# Substitutions in a minibinder against the Winkia arginine repressor

Target, the arginine repressor from Winkia: MGQVRPGTKAARRAAIAEIFASETIGSQSELRDALGARGITTTQATLSRDLVEMHATKVRNESGDYVYGLSTTRVVPGEVSTESGEVRLRRWSQDLVVAATAVAHQVVLRTPAGAAQLLASAIDGAMLEGVVGCVAGDDTVLIICVDPEQAEEVTQYLMNFAESRGTEN

Starting binder, 83 residues: SDKAERLMEIVYDFALGGMPLTDNIIKSFKKLGEQMSKEDRKEFIKLLKKLLDELYEEEDEDEEMKKAKKAVKEILEFLEKYQ

This is the structural model for those sequences.
């Protein structure tokens, strides 16, 4: 009997990951329908919590539609990626990173006044390799990295996005 | 302008992309709009109106859509009064 069972958290989340990998899903309603087709029944509240805990986000695809994807694979700074979280961080950094400085295992980012929380949300969503986490104030984001080499790589990675914006003018 | 369009991409990520749309995030958009040049802010307001129209054209059935409409409307109303 080891069949998929409705309501099992692990089974539900595995199915969500499979659905995102194989289907184009643009809403939680569509996700519930896809789960239902696989014999899994859930509530909106449970599904919303699952998506937050799985770091699911929606990004614009080539057709211009917002579709769900997961950022569970760590993004390696310095490499170009199409992962949803890295694409978002790249775009947001062009407008939100005023300066970046590595200090030991830390990266100190400066933003426009009031924008630090936006940038920190993008950093969390990018799942950068070697980043433990970050804290945002009003115009400053502090990123904690695993070692000083990672802090330097993350700093350069983010500054490359910010410098690209400067050259477009 | 490129500045208004790039900020709108961030707004889209919260309104349609499932990023948590908190009061602090709404305040951040208000502050960023205040800091724009008058020309860029005018364009941002135009794009916000376009987004709000698109959100109302969707068959809005869930709470995420209701929150997005409310948030975009709040940002728009703030910036229009600021002008």

The target site is largely helical. Its hydrophobic Trp92, Leu96 and Leu118 lie among charged and polar residues, including Arg88, Asp95, Gln117 and Ser121. Loop residues Ala113, Gly114 and Asp138 and a stretch from Thr43 to Val52 extend the surface.

All structures and effects here are computed, and none has been confirmed by experiment. Each mutant is built on, and compared with, the best design so far, called the incumbent. All substitutions are in the binder.

## p.Asp13Glu/p.Asn24Lys

Binder Asp13, in helix 1, forms salt bridges with target Arg88 and Arg91, and both touches and hydrogen-bonds to Trp92. Binder Asn24, in helix 2, rests on target Gln117. Does this pair of substitutions weaken or strengthen the predicted grip?

Result: It strengthens it greatly, and the mutant becomes the incumbent. Glu13 keeps the Arg88 bridge and Trp92 packing, while Lys24 stays on Gln117. Glutamate's longer reach may suit the site, but neither substitution can be credited alone.

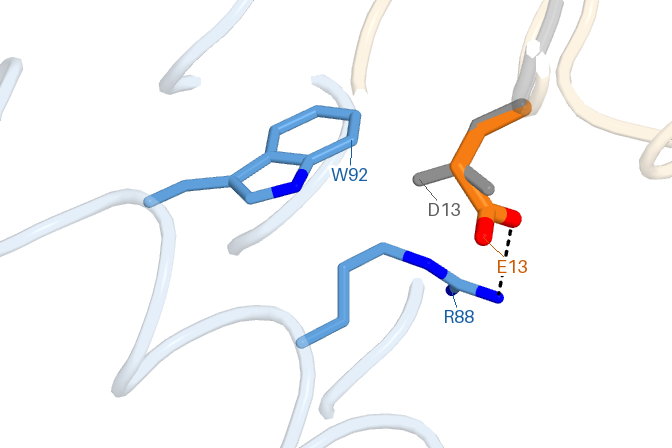
p.Asp13Glu by target Arg88 and Trp92, with the old binder laid onto the new pose (old side chain gray, new orange, target residues blue). Here and below, any dashes link polar atoms that lie close in one sampled model; a bond that most other predictions lack is treated as absent in the text.

## p.Glu13Phe

Binder Glu13 pairs with target Arg88 and lies against Trp92. Is modelled binding weaker or stronger with phenylalanine here?

Result: Far weaker, and Glu13 stays. No reliable pose emerges, plausibly because an aromatic ring cannot balance the arginine's charge.

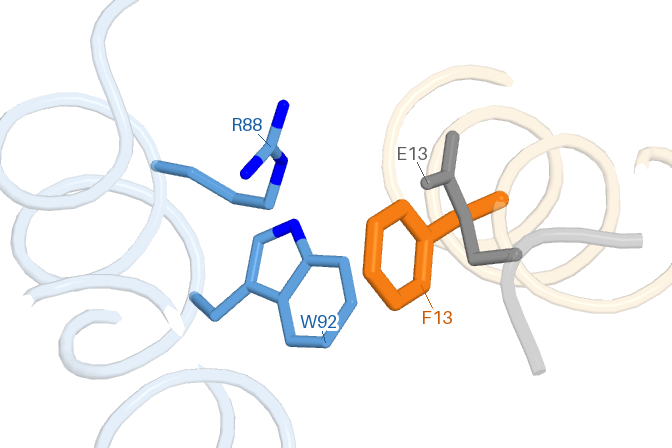
p.Glu13Phe with target Arg88 and Trp92.

## p.Met19Gly

Met19, in the loop after binder helix 1, nestles against target Arg88, Trp92 and Ser121. Is the glycine mutant predicted to bind more tightly than the incumbent?

Result: No, much more weakly, so Met19 is kept. The binder cannot be placed with confidence. Losing the side chain probably removes packing and loosens the loop.

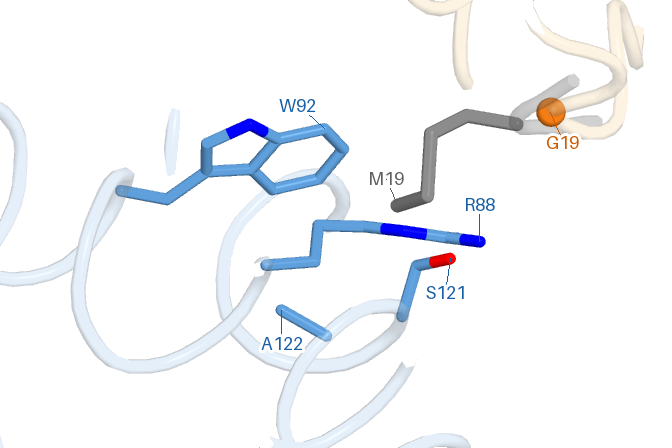
p.Met19Gly with target Arg88, Trp92, Ser121 and Ala122.

## p.Phe29Leu

Phe29, in binder helix 2, leans on target Leu118. What is the expected effect of leucine here?

Result: It is expected to diminish binding, and Phe29 remains. Leu29 still meets target Leu118, which binder Ile10 now also touches. The contacts alone do not explain the loss, though leucine may fill the space less fully than a ring.

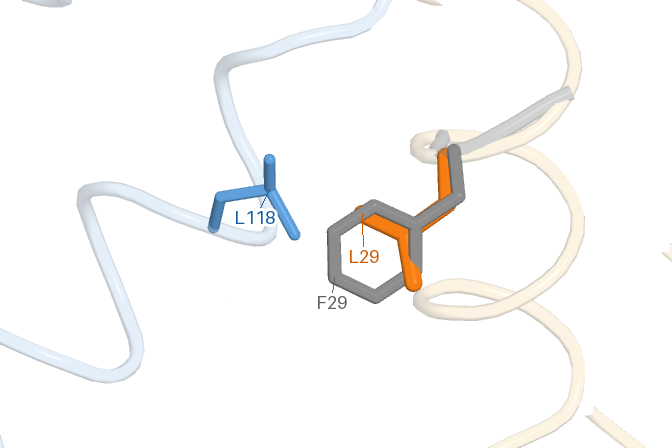
p.Phe29Leu by target Leu118, with the old binder laid onto the new pose.

## p.Arg6Glu

Arg6, in binder helix 1, lies against target Asp95 and forms a salt bridge with it. Is the glutamate mutant predicted to bind less well than the incumbent?

Result: Yes, less well, and Arg6 is retained. Glu6 puts a negative charge near Asp95 and the pose shifts, suggesting that repulsion has replaced attraction.

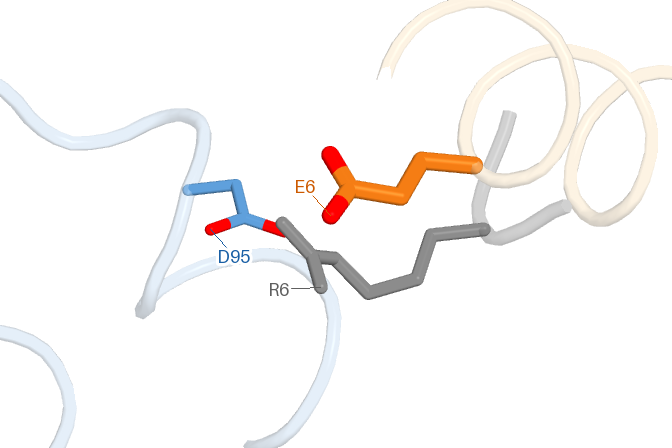
p.Arg6Glu with target Asp95.

## p.Met19Leu

Binder Met19 reaches from its loop to target Arg88, Trp92 and Ser121. Does leucine weaken or strengthen the computed grip?

Result: Neither; it is essentially unchanged, and the incumbent keeps Met19. Leu19 touches Arg88 and Trp92 but not Ser121, while binder Asp60 gains a salt bridge to target Lys9. A similarly sized hydrophobic side chain seems able to do much the same job.

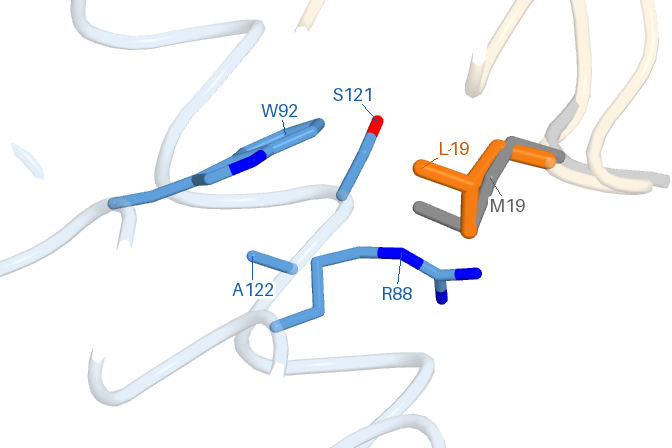
p.Met19Leu with target Arg88, Trp92, Ser121 and Ala122.

## p.Ile10Val

Ile10, in binder helix 1, sits against target Trp92. Is predicted binding weaker or stronger with valine?

Result: Weaker, and valine is dropped. Val10 still touches Trp92 but, being a carbon smaller, probably covers less of it.

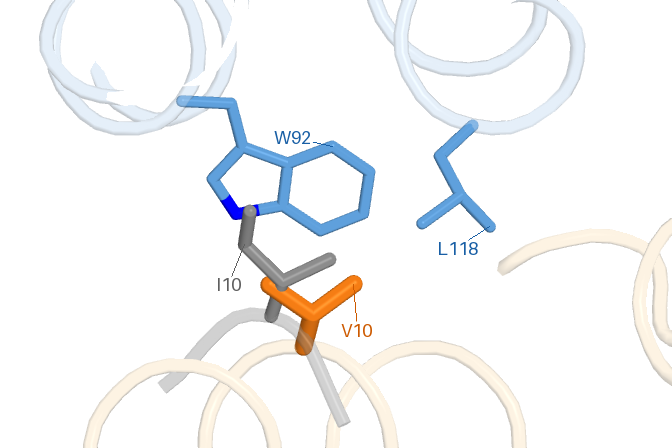
p.Ile10Val with target Trp92 and Leu118.

## p.Phe14Gln/p.Phe29Gln

Binder Phe14, in helix 1, contacts target Trp92, Leu118 and Ser121, and binder Phe29 meets Leu118 from helix 2. With glutamine at both positions, is modelled binding tighter than the incumbent's?

Result: No, it is far weaker, and both phenylalanines stay. No dependable pose is found. Polar amides likely suit this hydrophobic patch poorly, although each substitution's share is unknown.

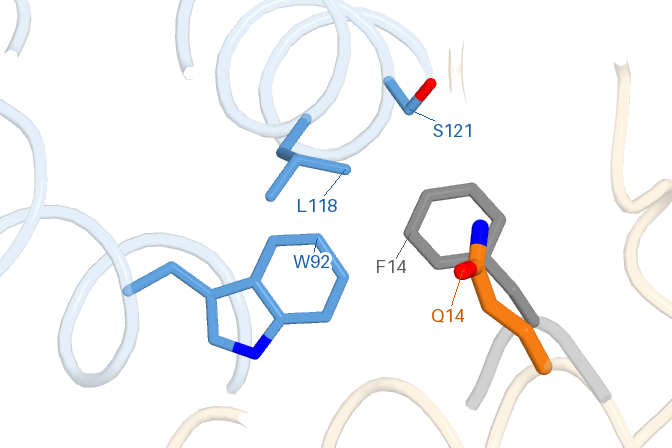
p.Phe14Gln by target Trp92, Leu118 and Ser121, with the mutant laid onto the earlier design's pose.

## p.Glu13Leu/p.Glu58Gln

Binder Glu13 bridges to target Arg88 and touches Trp92. Glu58, in a binder loop, rests on target Thr46 and hydrogen-bonds to it. What effect is expected from leucine at 13 with glutamine at 58?

Result: Binding is expected to fall sharply, so both glutamates remain. The binder's placement becomes uncertain. Losing the charge at 13 would fit the p.Glu13Phe outcome, but Gln58 may also contribute.

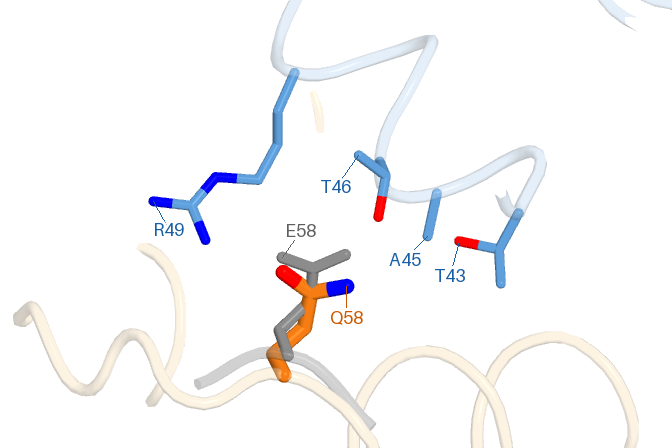
p.Glu58Gln by target Thr43, Ala45, Thr46 and Arg49, with the mutant laid onto the earlier design's pose.

## p.Ile10Tyr

Binder Ile10 contacts target Trp92 from helix 1. Is the tyrosine mutant predicted to bind less well than the incumbent?

Result: No, better, and it becomes the incumbent. Tyr10 spreads over target Trp92, Leu96 and Leu118 and hydrogen-bonds to Asp95. Binder Leu32 also gains contact with target Gly114. Together with the valine result, this suggests that position 10 rewards a larger side chain, here a ring with a polar tip.

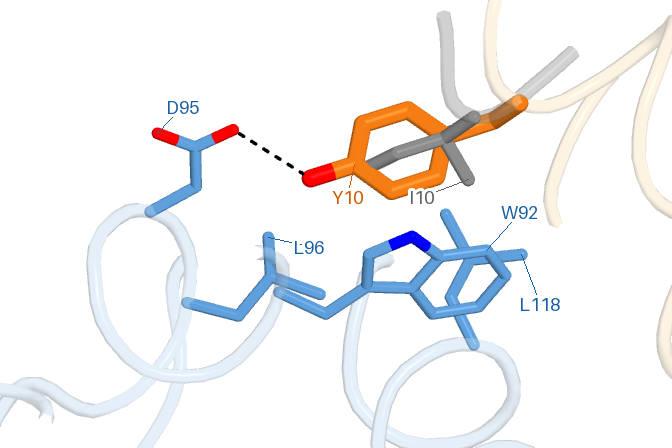
p.Ile10Tyr with target Trp92, Asp95, Leu96 and Leu118.

## p.Phe14Trp

Phe14, in binder helix 1, fits against target Trp92, Leu118 and Ser121. Does tryptophan weaken or strengthen the predicted grip?

Result: It weakens it greatly, and Phe14 is kept. The pose shifts, and Trp14 only grazes Trp92. Binder Tyr10 trades packing against target Leu118 for Asp95, and binder Tyr12 meets target Ser48. Binder Glu13 gains a hydrogen bond to Trp92 but loses its packing there and its Arg88 bridge. The larger ring is probably too bulky for this spot.

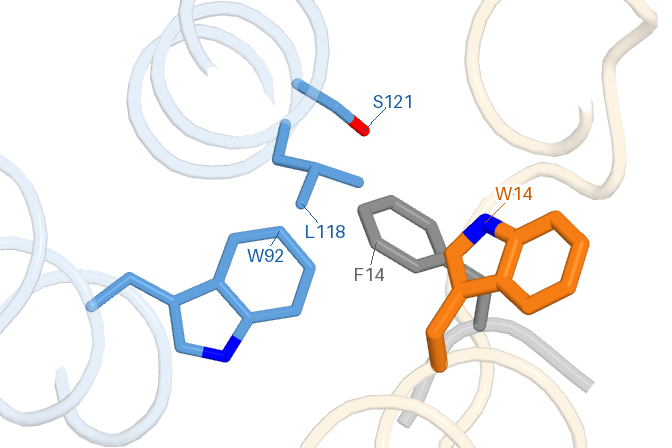
p.Phe14Trp with target Trp92, Leu118 and Ser121.

## p.Met19Gly with Tyr10 in place

Binder Met19 still touches target Arg88, Trp92 and Ser121. In this incumbent, does glycine make computed binding weaker or stronger?

Result: Far weaker again, so Met19 stays. Gly19 makes no lasting contact, the pose moves, and binder Tyr10 leaves target Leu118. Tyrosine apparently cannot make up for the missing loop side chain.

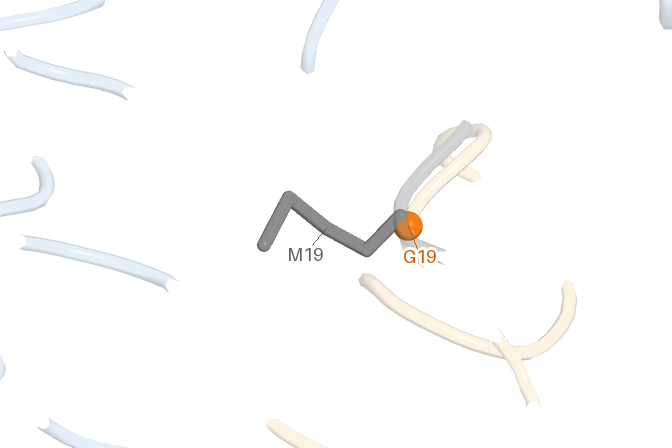
p.Met19Gly, with the old binder laid onto the new pose.

## p.Met36Leu

Met36, in the loop after binder helix 2, has no consistent contact with the target. Is the leucine mutant predicted to bind more tightly than the incumbent?

Result: Yes, and it takes over as incumbent. Leu36 has no consistent contact either, so the interface does not explain the gain. An effect on the binder's own packing is possible.

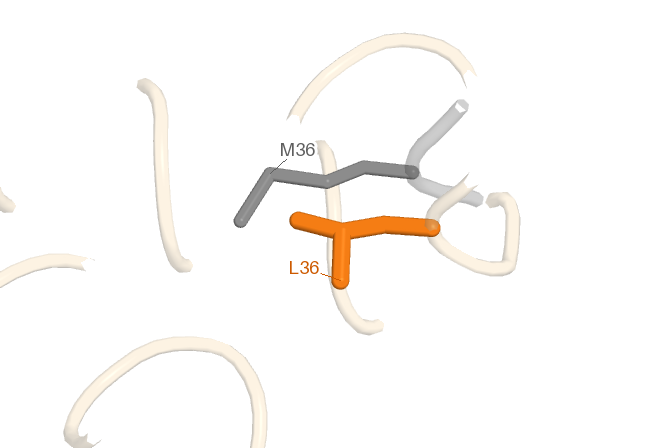
Close-up of p.Met36Leu.

## p.Glu54Asp

Glu54, in binder helix 3, just brushes target Gln44 and Ala45. What is the expected effect of aspartate?

Result: Essentially no effect on binding is expected, and Glu54 remains. Asp54 rests on target Thr43, and binder Leu32 picks up target Ala115. This lightly engaged position seems to accept either acid.

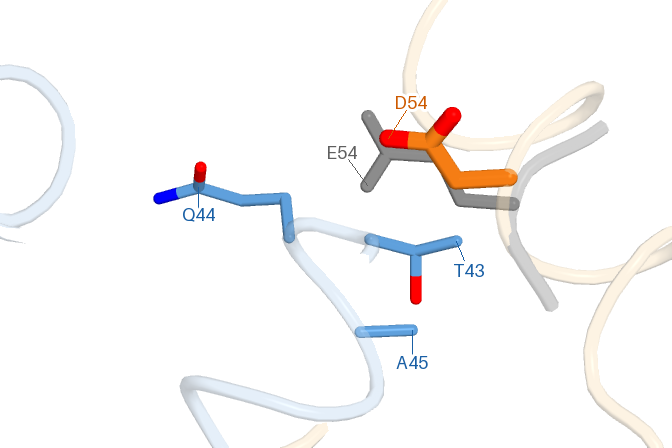
p.Glu54Asp with target Thr43, Gln44 and Ala45.

## p.Leu16Gln

Leu16, in binder helix 1, covers target Ala45 and Ser48. Is the glutamine mutant predicted to bind less well than the incumbent?

Result: Yes, less well, and Leu16 is retained. Gln16 has no persistent target contact, and binder Lys31 loses its packing against target Asp138. A polar amide may prefer solvent to the surface that leucine covers.

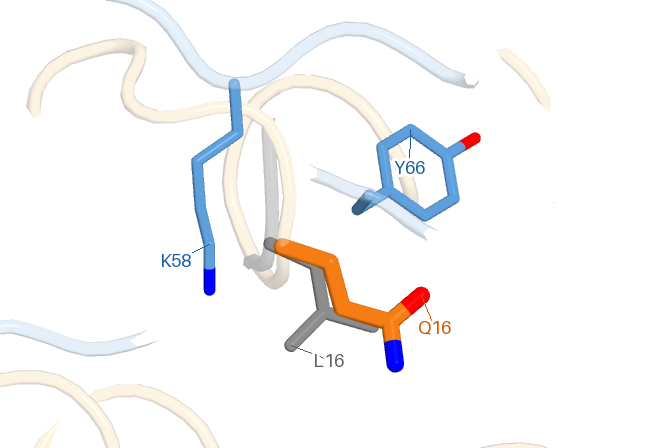
p.Leu16Gln with target Lys58 and Tyr66, the old binder laid onto the new pose.

## The best design

The best design carries p.Ile10Tyr/p.Asp13Glu/p.Asn24Lys/p.Met36Leu. It is predicted to bind far better than the starting binder, with a confidently modelled interface.

Its sequence: SDKAERLMEYVYEFALGGMPLTDKIIKSFKKLGEQLSKEDRKEFIKLLKKLLDELYEEEDEDEEMKKAKKAVKEILEFLEKYQ

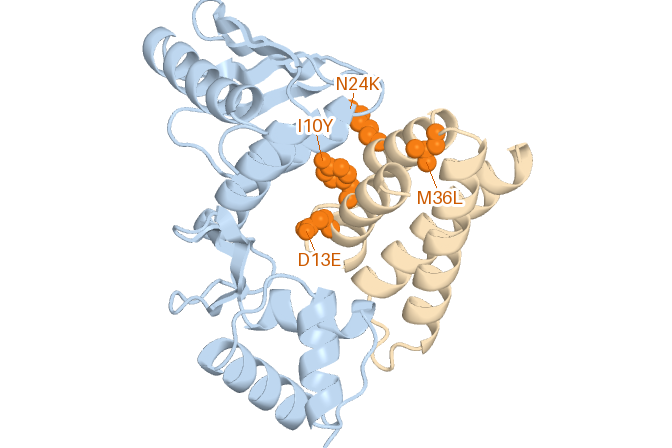
The whole final complex, with the target pale blue, the binder pale orange and side chains that differ from the start as orange spheres.

## What this target wants

The predictions favor close-fitting hydrophobic cover over target Trp92 and Leu118. In the binder, that means tyrosine at 10, phenylalanine at 14 and 29, and methionine or leucine at 19. Around this patch they favor complementary charges, with binder Arg6 facing target Asp95 and binder Glu13 facing target Arg88. Leucine is preferred at 16, against target Ala45 and Ser48, and at 36, for unclear reasons.

Binder Lys24 touches target Gln117, and binder Glu58 hydrogen-bonds to target Thr43 and Thr46, but neither position is tested alone.

The predictions argue against smaller side chains at binder positions 10 and 29, tryptophan at 14, glycine at 19, an acid at 6, a hydrophobic residue at 13, and glutamine in place of hydrophobic contact residues.